# Side-chain changes in a nanobody against a Vibrio porin

The starting design is a 115-residue nanobody (VHH) that settles into no reliable position on its target, a porin from Vibrio. All structures, and all gains, losses and neutral effects described here, are computed rather than measured.

Target sequence: MKKTLLALIIVSYPLYASENLERLSPSYAGGALQGNYYKSESDSEAGIKLQVGNGKIAGTLDYVNVEDEGEHYGATNLGFKFKTSGLFGGAEINLHSDEHFRHYGNIDPEYGFHFGYDFNPNLYVMWERDKADFDNQNNDYSTVSGDVKQDVVKLGGQMPLSNSVYLTGNIGWLQQQIDIDEHHSSVSDRTERRGIADVGIQYINANGFNVGVDVAYNDETSVNFVIGRYF

Starting nanobody: QVQLVESGGGLVQAGGSLRLSCAASGFKRKIILSAWYRQAPGKEREWVAAIWSDEDSTKYADSVKGRFTISRDNAKNTVYLQMNSLKPEDTAVYYCYVFTRFHYWGQGTQVTVSA

This is the structural model for those sequences.
């Protein structure tokens, strides 16, 4: 009978381990300053993120430098998040630093929101939605507009491997809707759907210093490294 | 560095045929949509035809439906526009368009249909 094995995976943990489990949840609404480096087949990003909060409400500021198809640009993300009694959510806006490359046209701000629930310190469910509109109407030759909408539903969690080392992971489902219009008619409308997953290892010491790595699959494989401090 | 190079334009008699080509290179992202646009002198650029690169689904403007065919050769990363039963009204500069997450335009190729 495998019931005893499942019960052993749901670990009883001390207060210190519980604090770090909260820090690893997307619901975390305390302080953090972190840098990261992300690499995939398609692009790479280097970023820095500041979060300031009181454990219930937090604000976030994130800046990334992106390399994509040989082009480099910056993006600033501003966010707000909250949590109460296991429920959590937030909203974000992403602003690109260079809107007028010869190939990019105007890129409107991206915006999104998320909602979720922490079942316990180890396990959560989360829904994210992001939207980016684009409008290329002033290029002197044609009007091309549209949007990309992305929804992700994921089940994720974290568990201690030791006092300072934690395993993280998510499995999820992604839907992406792409709509491209020309004047007053839809030229193209497509929906893509796929499974996604990630797994990672995080070190967090008593002072809140952290280093981690995760490997993700979303149509392609990516790796993200993080270093920083919780406070 | 992304490039789109059109070719195959020229002068043709009404009722004739031409085949335009658009060779794409340097893309790291999956091409989601390829399309042809055209611009006659003194007019706005207009959409002609489109093809999804991974499903071969196609769509045409009413003015060219039944006469033009868009197609793709994935091995050559090239999009074609077969133009049959050409009319003087089809005279224009034809532009290749590609969408990945970003918008890419070719420099255009002239098609002239004489009466």

Numbering runs sequentially along each chain and follows no antibody scheme. Each variant is built from the incumbent, the best design so far, and compared with it. All changes are in the nanobody.

## The CDR1 and CDR3 loops

Changing leucine 33 to arginine in CDR1 gives a predicted gain in binding over the starting design. The nanobody now has a defined pose, with Arg33 resting against target Ile180 and forming a salt bridge with Glu182. Arginine plausibly suits this spot because it offers both a hydrocarbon stem and a positive tip. This variant becomes the incumbent.

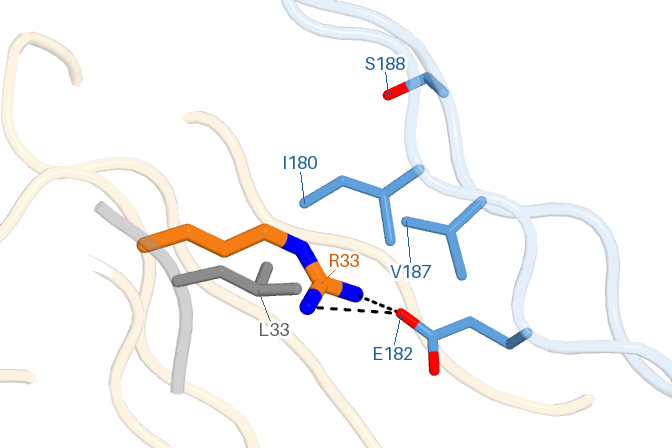
Leucine 33 (gray) to arginine (orange), with target Ile180, Glu182, Val187 and Ser188 in blue. Throughout, dashed lines are the polar contacts of just the one model drawn; the text follows the consensus of the predictions, so the two can differ.

The phenylalanine 99 to leucine variant, in CDR3, is predicted to bind about as strongly as the incumbent. The ring lies against target Ile178 and Ile180, whereas leucine reaches only Ile180. A smaller hydrophobic group appears sufficient, but Phe99 stays.

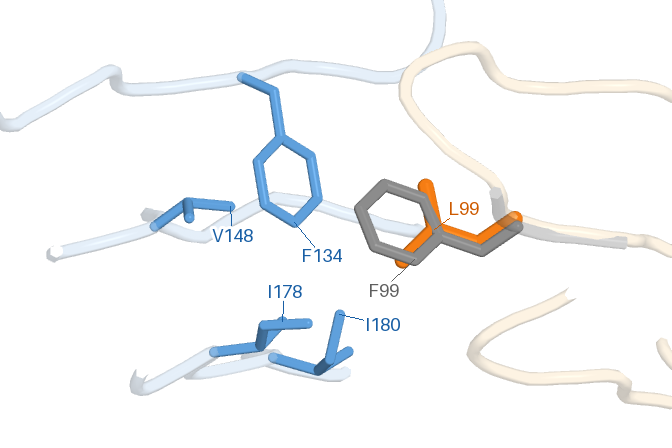
Phenylalanine 99 to leucine, with target Phe134, Val148, Ile178 and Ile180.

For phenylalanine 27 to methionine in CDR1, the computed outcome is a tie. Either side chain only grazes target Glu69, so there is little to gain or lose. The incumbent stands.

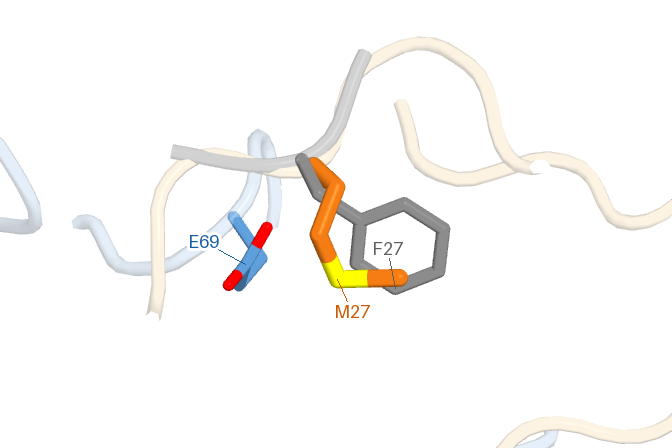
Phenylalanine 27 to methionine, with target Glu69.

Changing lysine 28 to asparagine in CDR1 together with histidine 103 to asparagine in CDR3 yields parity in predicted binding. Residue 28 keeps its packing and backbone hydrogen bond with target Ser42, loses a salt bridge with Glu67 and now touches Glu69. Residue 103 meets target Phe134 as before, while nanobody Phe102 picks up target Tyr73. Neither change is kept.

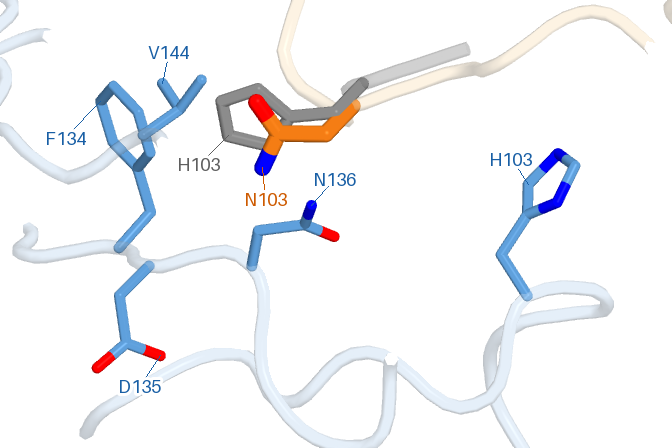
Histidine 103 to asparagine, with the target's His103, Phe134, Asp135, Asn136 and Val144.

## Contacts around CDR2 and CDR1

The tryptophan 52 to glutamate variant, in CDR2, is expected to bind less strongly. Tryptophan covers target Ile178, Ile180 and Arg190, and with glutamate the nanobody has no dependable pose. A possible charge pair with Arg190 seems a poor substitute for that broad nonpolar surface. Trp52 is retained.

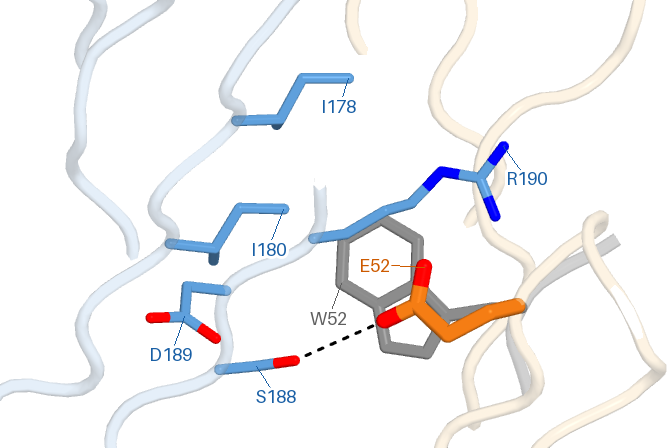
Tryptophan 52 to glutamate, with target Ile178, Ile180, Ser188, Asp189 and Arg190.

With phenylalanine 27 to methionine plus aspartate 54 to glutamate in CDR2, modelled binding is on par with the incumbent. The two positions still only brush target Glu69 and Arg190, respectively. Nanobody Arg33 adds a hydrogen bond to target Ser188 without evident benefit, and the pair is set aside.

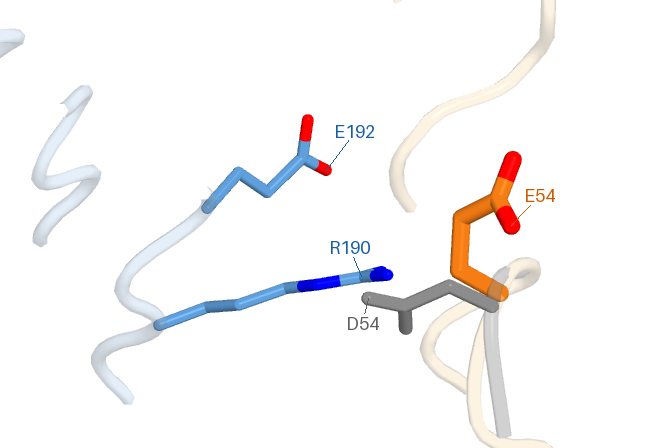
Aspartate 54 to glutamate, with target Arg190 and Glu192.

Pairing arginine 29 to threonine in CDR1 with aspartate 54 to asparagine leaves predicted binding level. Arg29 packs against target Ser42 and Glu69 and forms salt bridges with Asp43 and Asp68. Threonine instead hydrogen bonds to Glu69 through backbone and side chain. Asn54 lies more closely against target Arg190, and nanobody Arg101 takes up Asp43, which may offset the lost bridges. The incumbent is unchanged.

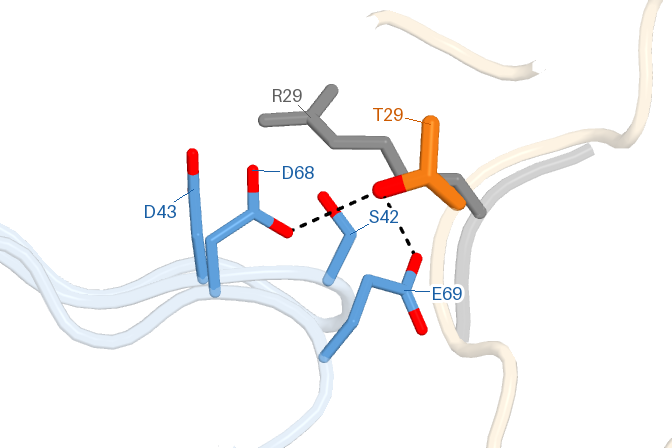
Arginine 29 to threonine, with target Ser42, Asp43, Asp68 and Glu69.

The isoleucine 32 to threonine variant, in CDR1, is expected to match the incumbent. Packing against target Ile178 dwindles to marginal contact with Ile178 and Glu192, while nanobody Phe102 gains target Tyr73 and Ile107. These shifts may cancel, and Ile32 stays.

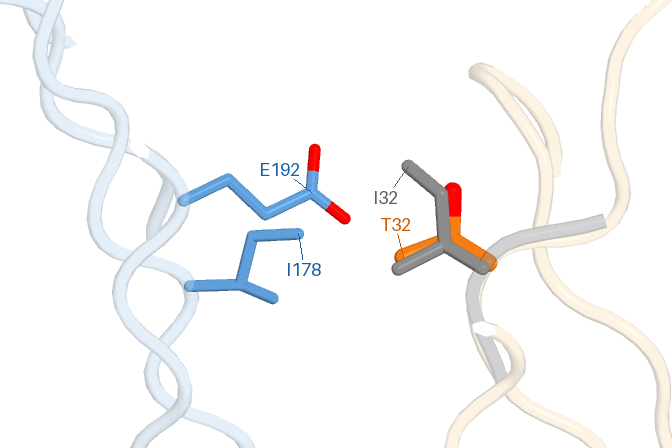
Isoleucine 32 to threonine, with target Ile178 and Glu192.

For lysine 30 to asparagine in CDR1, the prediction is again a tie. Lysine only skims target Asp219, so little seems lost when asparagine makes no lasting contact. Nanobody Trp47 and Phe102 gain packing against target Ser186 and Ile107, respectively, but the change is not adopted.

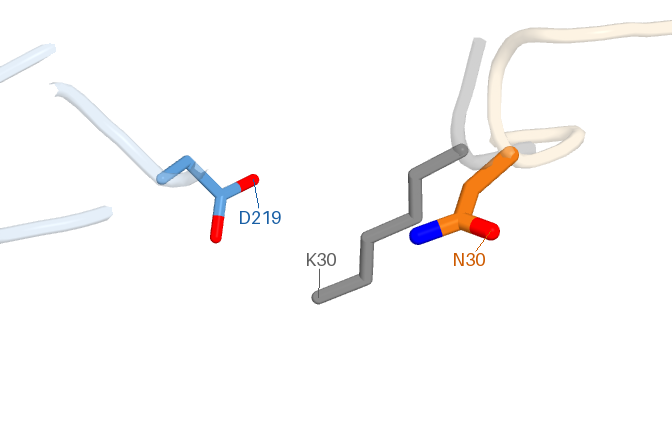
Lysine 30 to asparagine, with target Asp219.

Changing tryptophan 52 to leucine produces a loss in predicted binding. The pose that placed the ring against target Ile178, Ile180 and Arg190 becomes uncertain, as it does with glutamate. Hydrophobicity alone therefore seems insufficient, and the size and flatness of the ring probably matter. Trp52 remains.

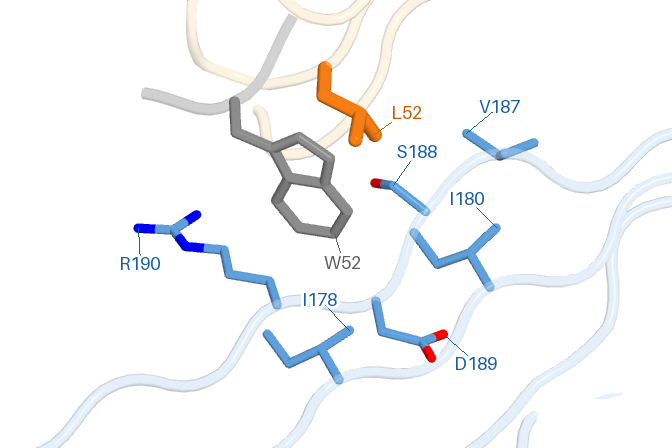
Tryptophan 52 to leucine, with target Ile178, Ile180, Val187, Ser188, Asp189 and Arg190.

The lysine 30 to aspartate variant is predicted to bind about as well as the incumbent. A faint contact with target Asp219 gives way to two negative charges close together, while nanobody Phe102 gains target Tyr73. Tolerance of both asparagine and aspartate suggests that position 30 contributes little. Lysine is kept.

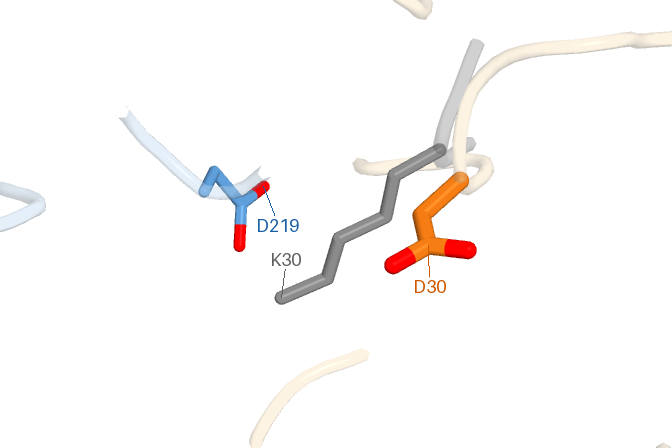
Lysine 30 to aspartate, with target Asp219.

## CDR3 and the adjoining surface

For histidine 103 to leucine, computed binding is far tighter than the incumbent's. Histidine touches only target Phe134, whereas leucine also reaches Asn136 and Val144. Since polar asparagine brought no gain in its paired variant, a nonpolar side chain probably fits this largely hydrophobic patch better.

Elsewhere, framework Tyr37 trades its hydrogen bond with target Glu182 for packing and a hydrogen bond to the backbone of Thr143. Nanobody Arg33 bonds to target Ser188, and nanobody Phe102 leaves target Asp68. This variant becomes the incumbent, carrying Arg33 and Leu103.

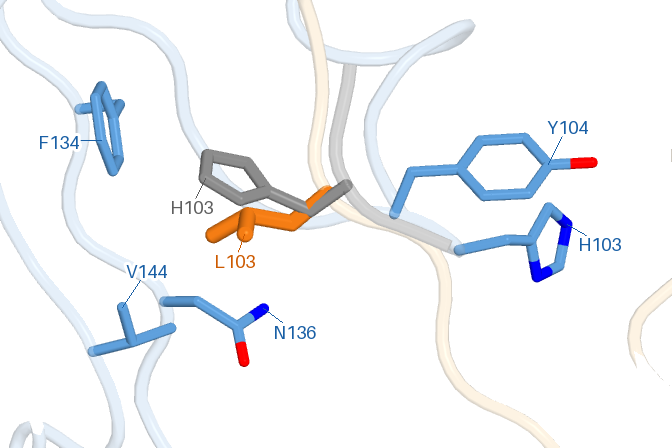
Histidine 103 to leucine, with the target's His103, Tyr104, Phe134, Asn136 and Val144.

Changing phenylalanine 102 to methionine in CDR3 results in predicted parity. The ring contacts target Tyr73 and Ile107, while methionine finds target His100 and Phe101, apparently an even trade. Nanobody Tyr37 gains target Val144 and the Glu182 backbone, and nanobody Trp105 shifts from target Thr143 to Val144. Phe102 stays.

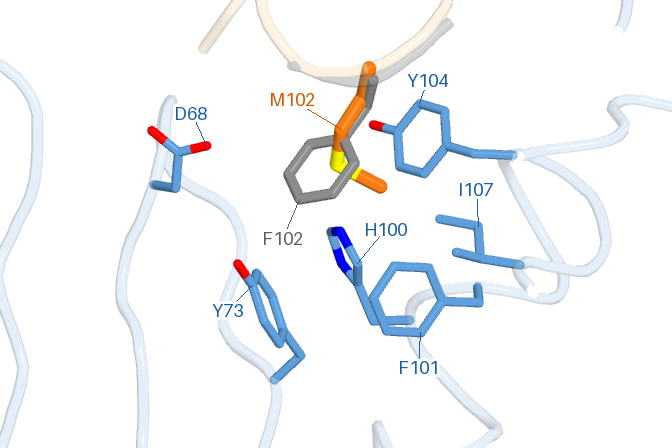
Phenylalanine 102 to methionine, with target Asp68, Tyr73, His100, Phe101, Tyr104 and Ile107.

The variant combining arginine 33 to aspartate with phenylalanine 102 to leucine is predicted to bind far less strongly. Asp33 keeps target Ile180 and Ser188 but loses the Glu182 salt bridge, and Leu102 exchanges target Tyr73 and Ile107 for Phe101. Despite a few new contacts elsewhere, nanobody Tyr37 loses target Thr143, and nanobody Trp47 loses its hydrogen bond to target Glu182. Charge reversal near Glu182 is a plausible cause, although neither change is tested alone. Both are discarded.

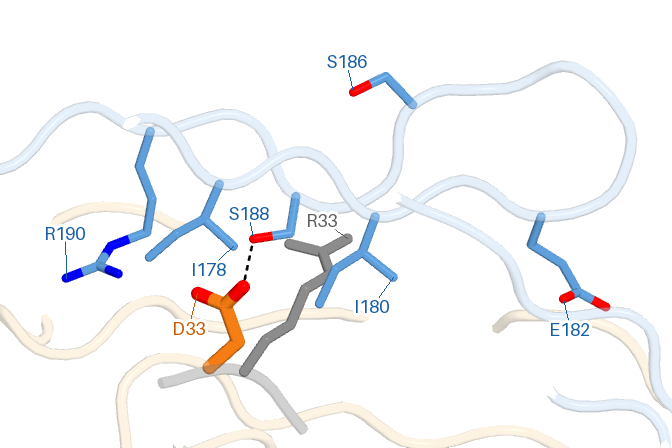
Arginine 33 to aspartate, with target Ile178, Ile180, Glu182, Ser186, Ser188 and Arg190.

With threonine 58 to glycine in CDR2 and arginine 101 to lysine in CDR3, modelled binding is tighter than the incumbent's. Position 58 has no persistent target contact in either form, lysine preserves the salt bridge with target Asp68, and nanobody Trp105 loses target Thr143. The contacts do not explain the gain, and neither change can be credited alone. Both enter the new incumbent.

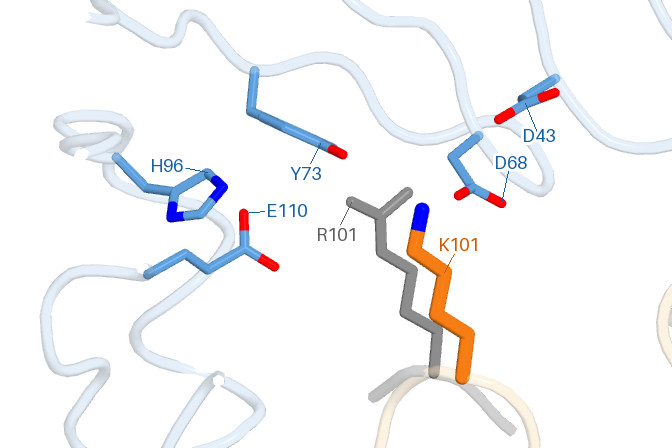
Arginine 101 to lysine, with target Asp43, Asp68, Tyr73, His96 and Glu110.

Combining aspartate 54 to glutamate with tyrosine 97 to aspartate in CDR3 causes a large loss in predicted binding. Tyr97 packs against target Val144 and Glu182 and hydrogen bonds to the latter, and aspartate does neither. At position 54, a salt bridge with target Arg190 becomes simple packing. Nanobody Tyr37 moves from target Thr143 to Val144, and nanobody Trp52 gains target Ile178. Losing the tyrosine may matter more, since Glu54 was tolerated earlier, but that variant had no bridge there to lose. The incumbent stands.

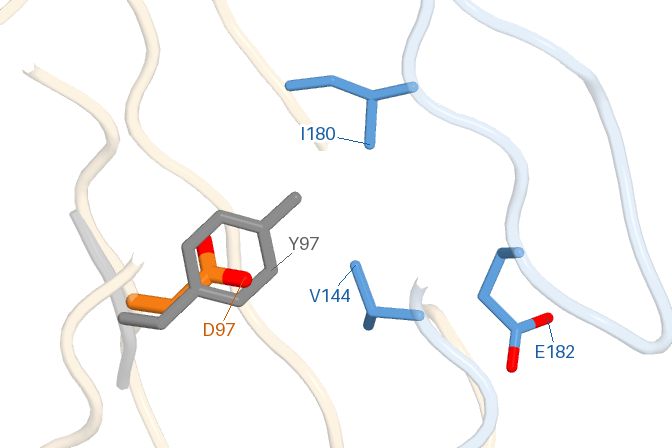
Tyrosine 97 to aspartate, with target Val144, Ile180 and Glu182.

## The resulting interface

The best design carries leucine 33 to arginine, threonine 58 to glycine, arginine 101 to lysine and histidine 103 to leucine. It has a confidently modelled interface and is predicted to bind far better than the starting design.

Final nanobody: QVQLVESGGGLVQAGGSLRLSCAASGFKRKIIRSAWYRQAPGKEREWVAAIWSDEDSGKYADSVKGRFTISRDNAKNTVYLQMNSLKPEDTAVYYCYVFTKFLYWGQGTQVTVSA

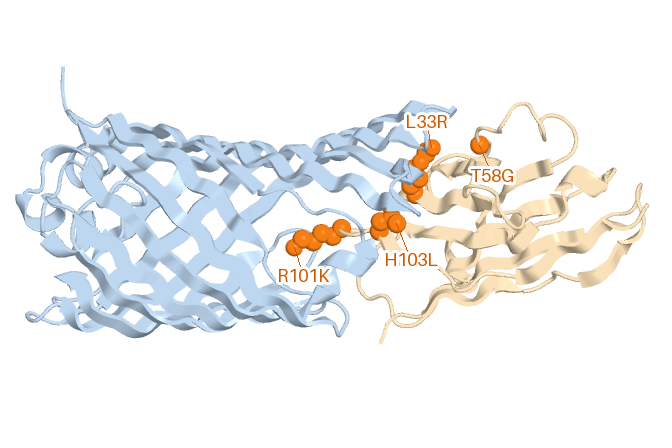
The whole complex, with the target pale blue, the nanobody pale orange and side chains that differ from the start as orange spheres.

The predictions favor a binder that covers the target's hydrophobic patches and complements the charges beside them. The clearest preferences are arginine at nanobody position 33 for target Ile180 and Glu182, a broad aromatic ring at 52 for Ile180 and Arg190, and nonpolar leucine at 103 for Phe134 and Val144. Evidence from paired changes also supports tyrosine at 97, against target Val144 and Glu182, and Gly58 together with Lys101.

In the model, nanobody Arg29 and Lys101 meet the acidic target patch at Asp43 and Asp68, nanobody Asp54 and Glu55 pair with target Arg190, and framework Tyr37 and Trp47 extend the interface to target Thr143 and Ser186. Nanobody positions 27, 30 and 32 appear tolerant, and 99 and 102 each accept another hydrophobic side chain. The predictions argue against shrinking Trp52 and, less directly, against placing aspartate at 33 or 97, where the binder faces target Glu182.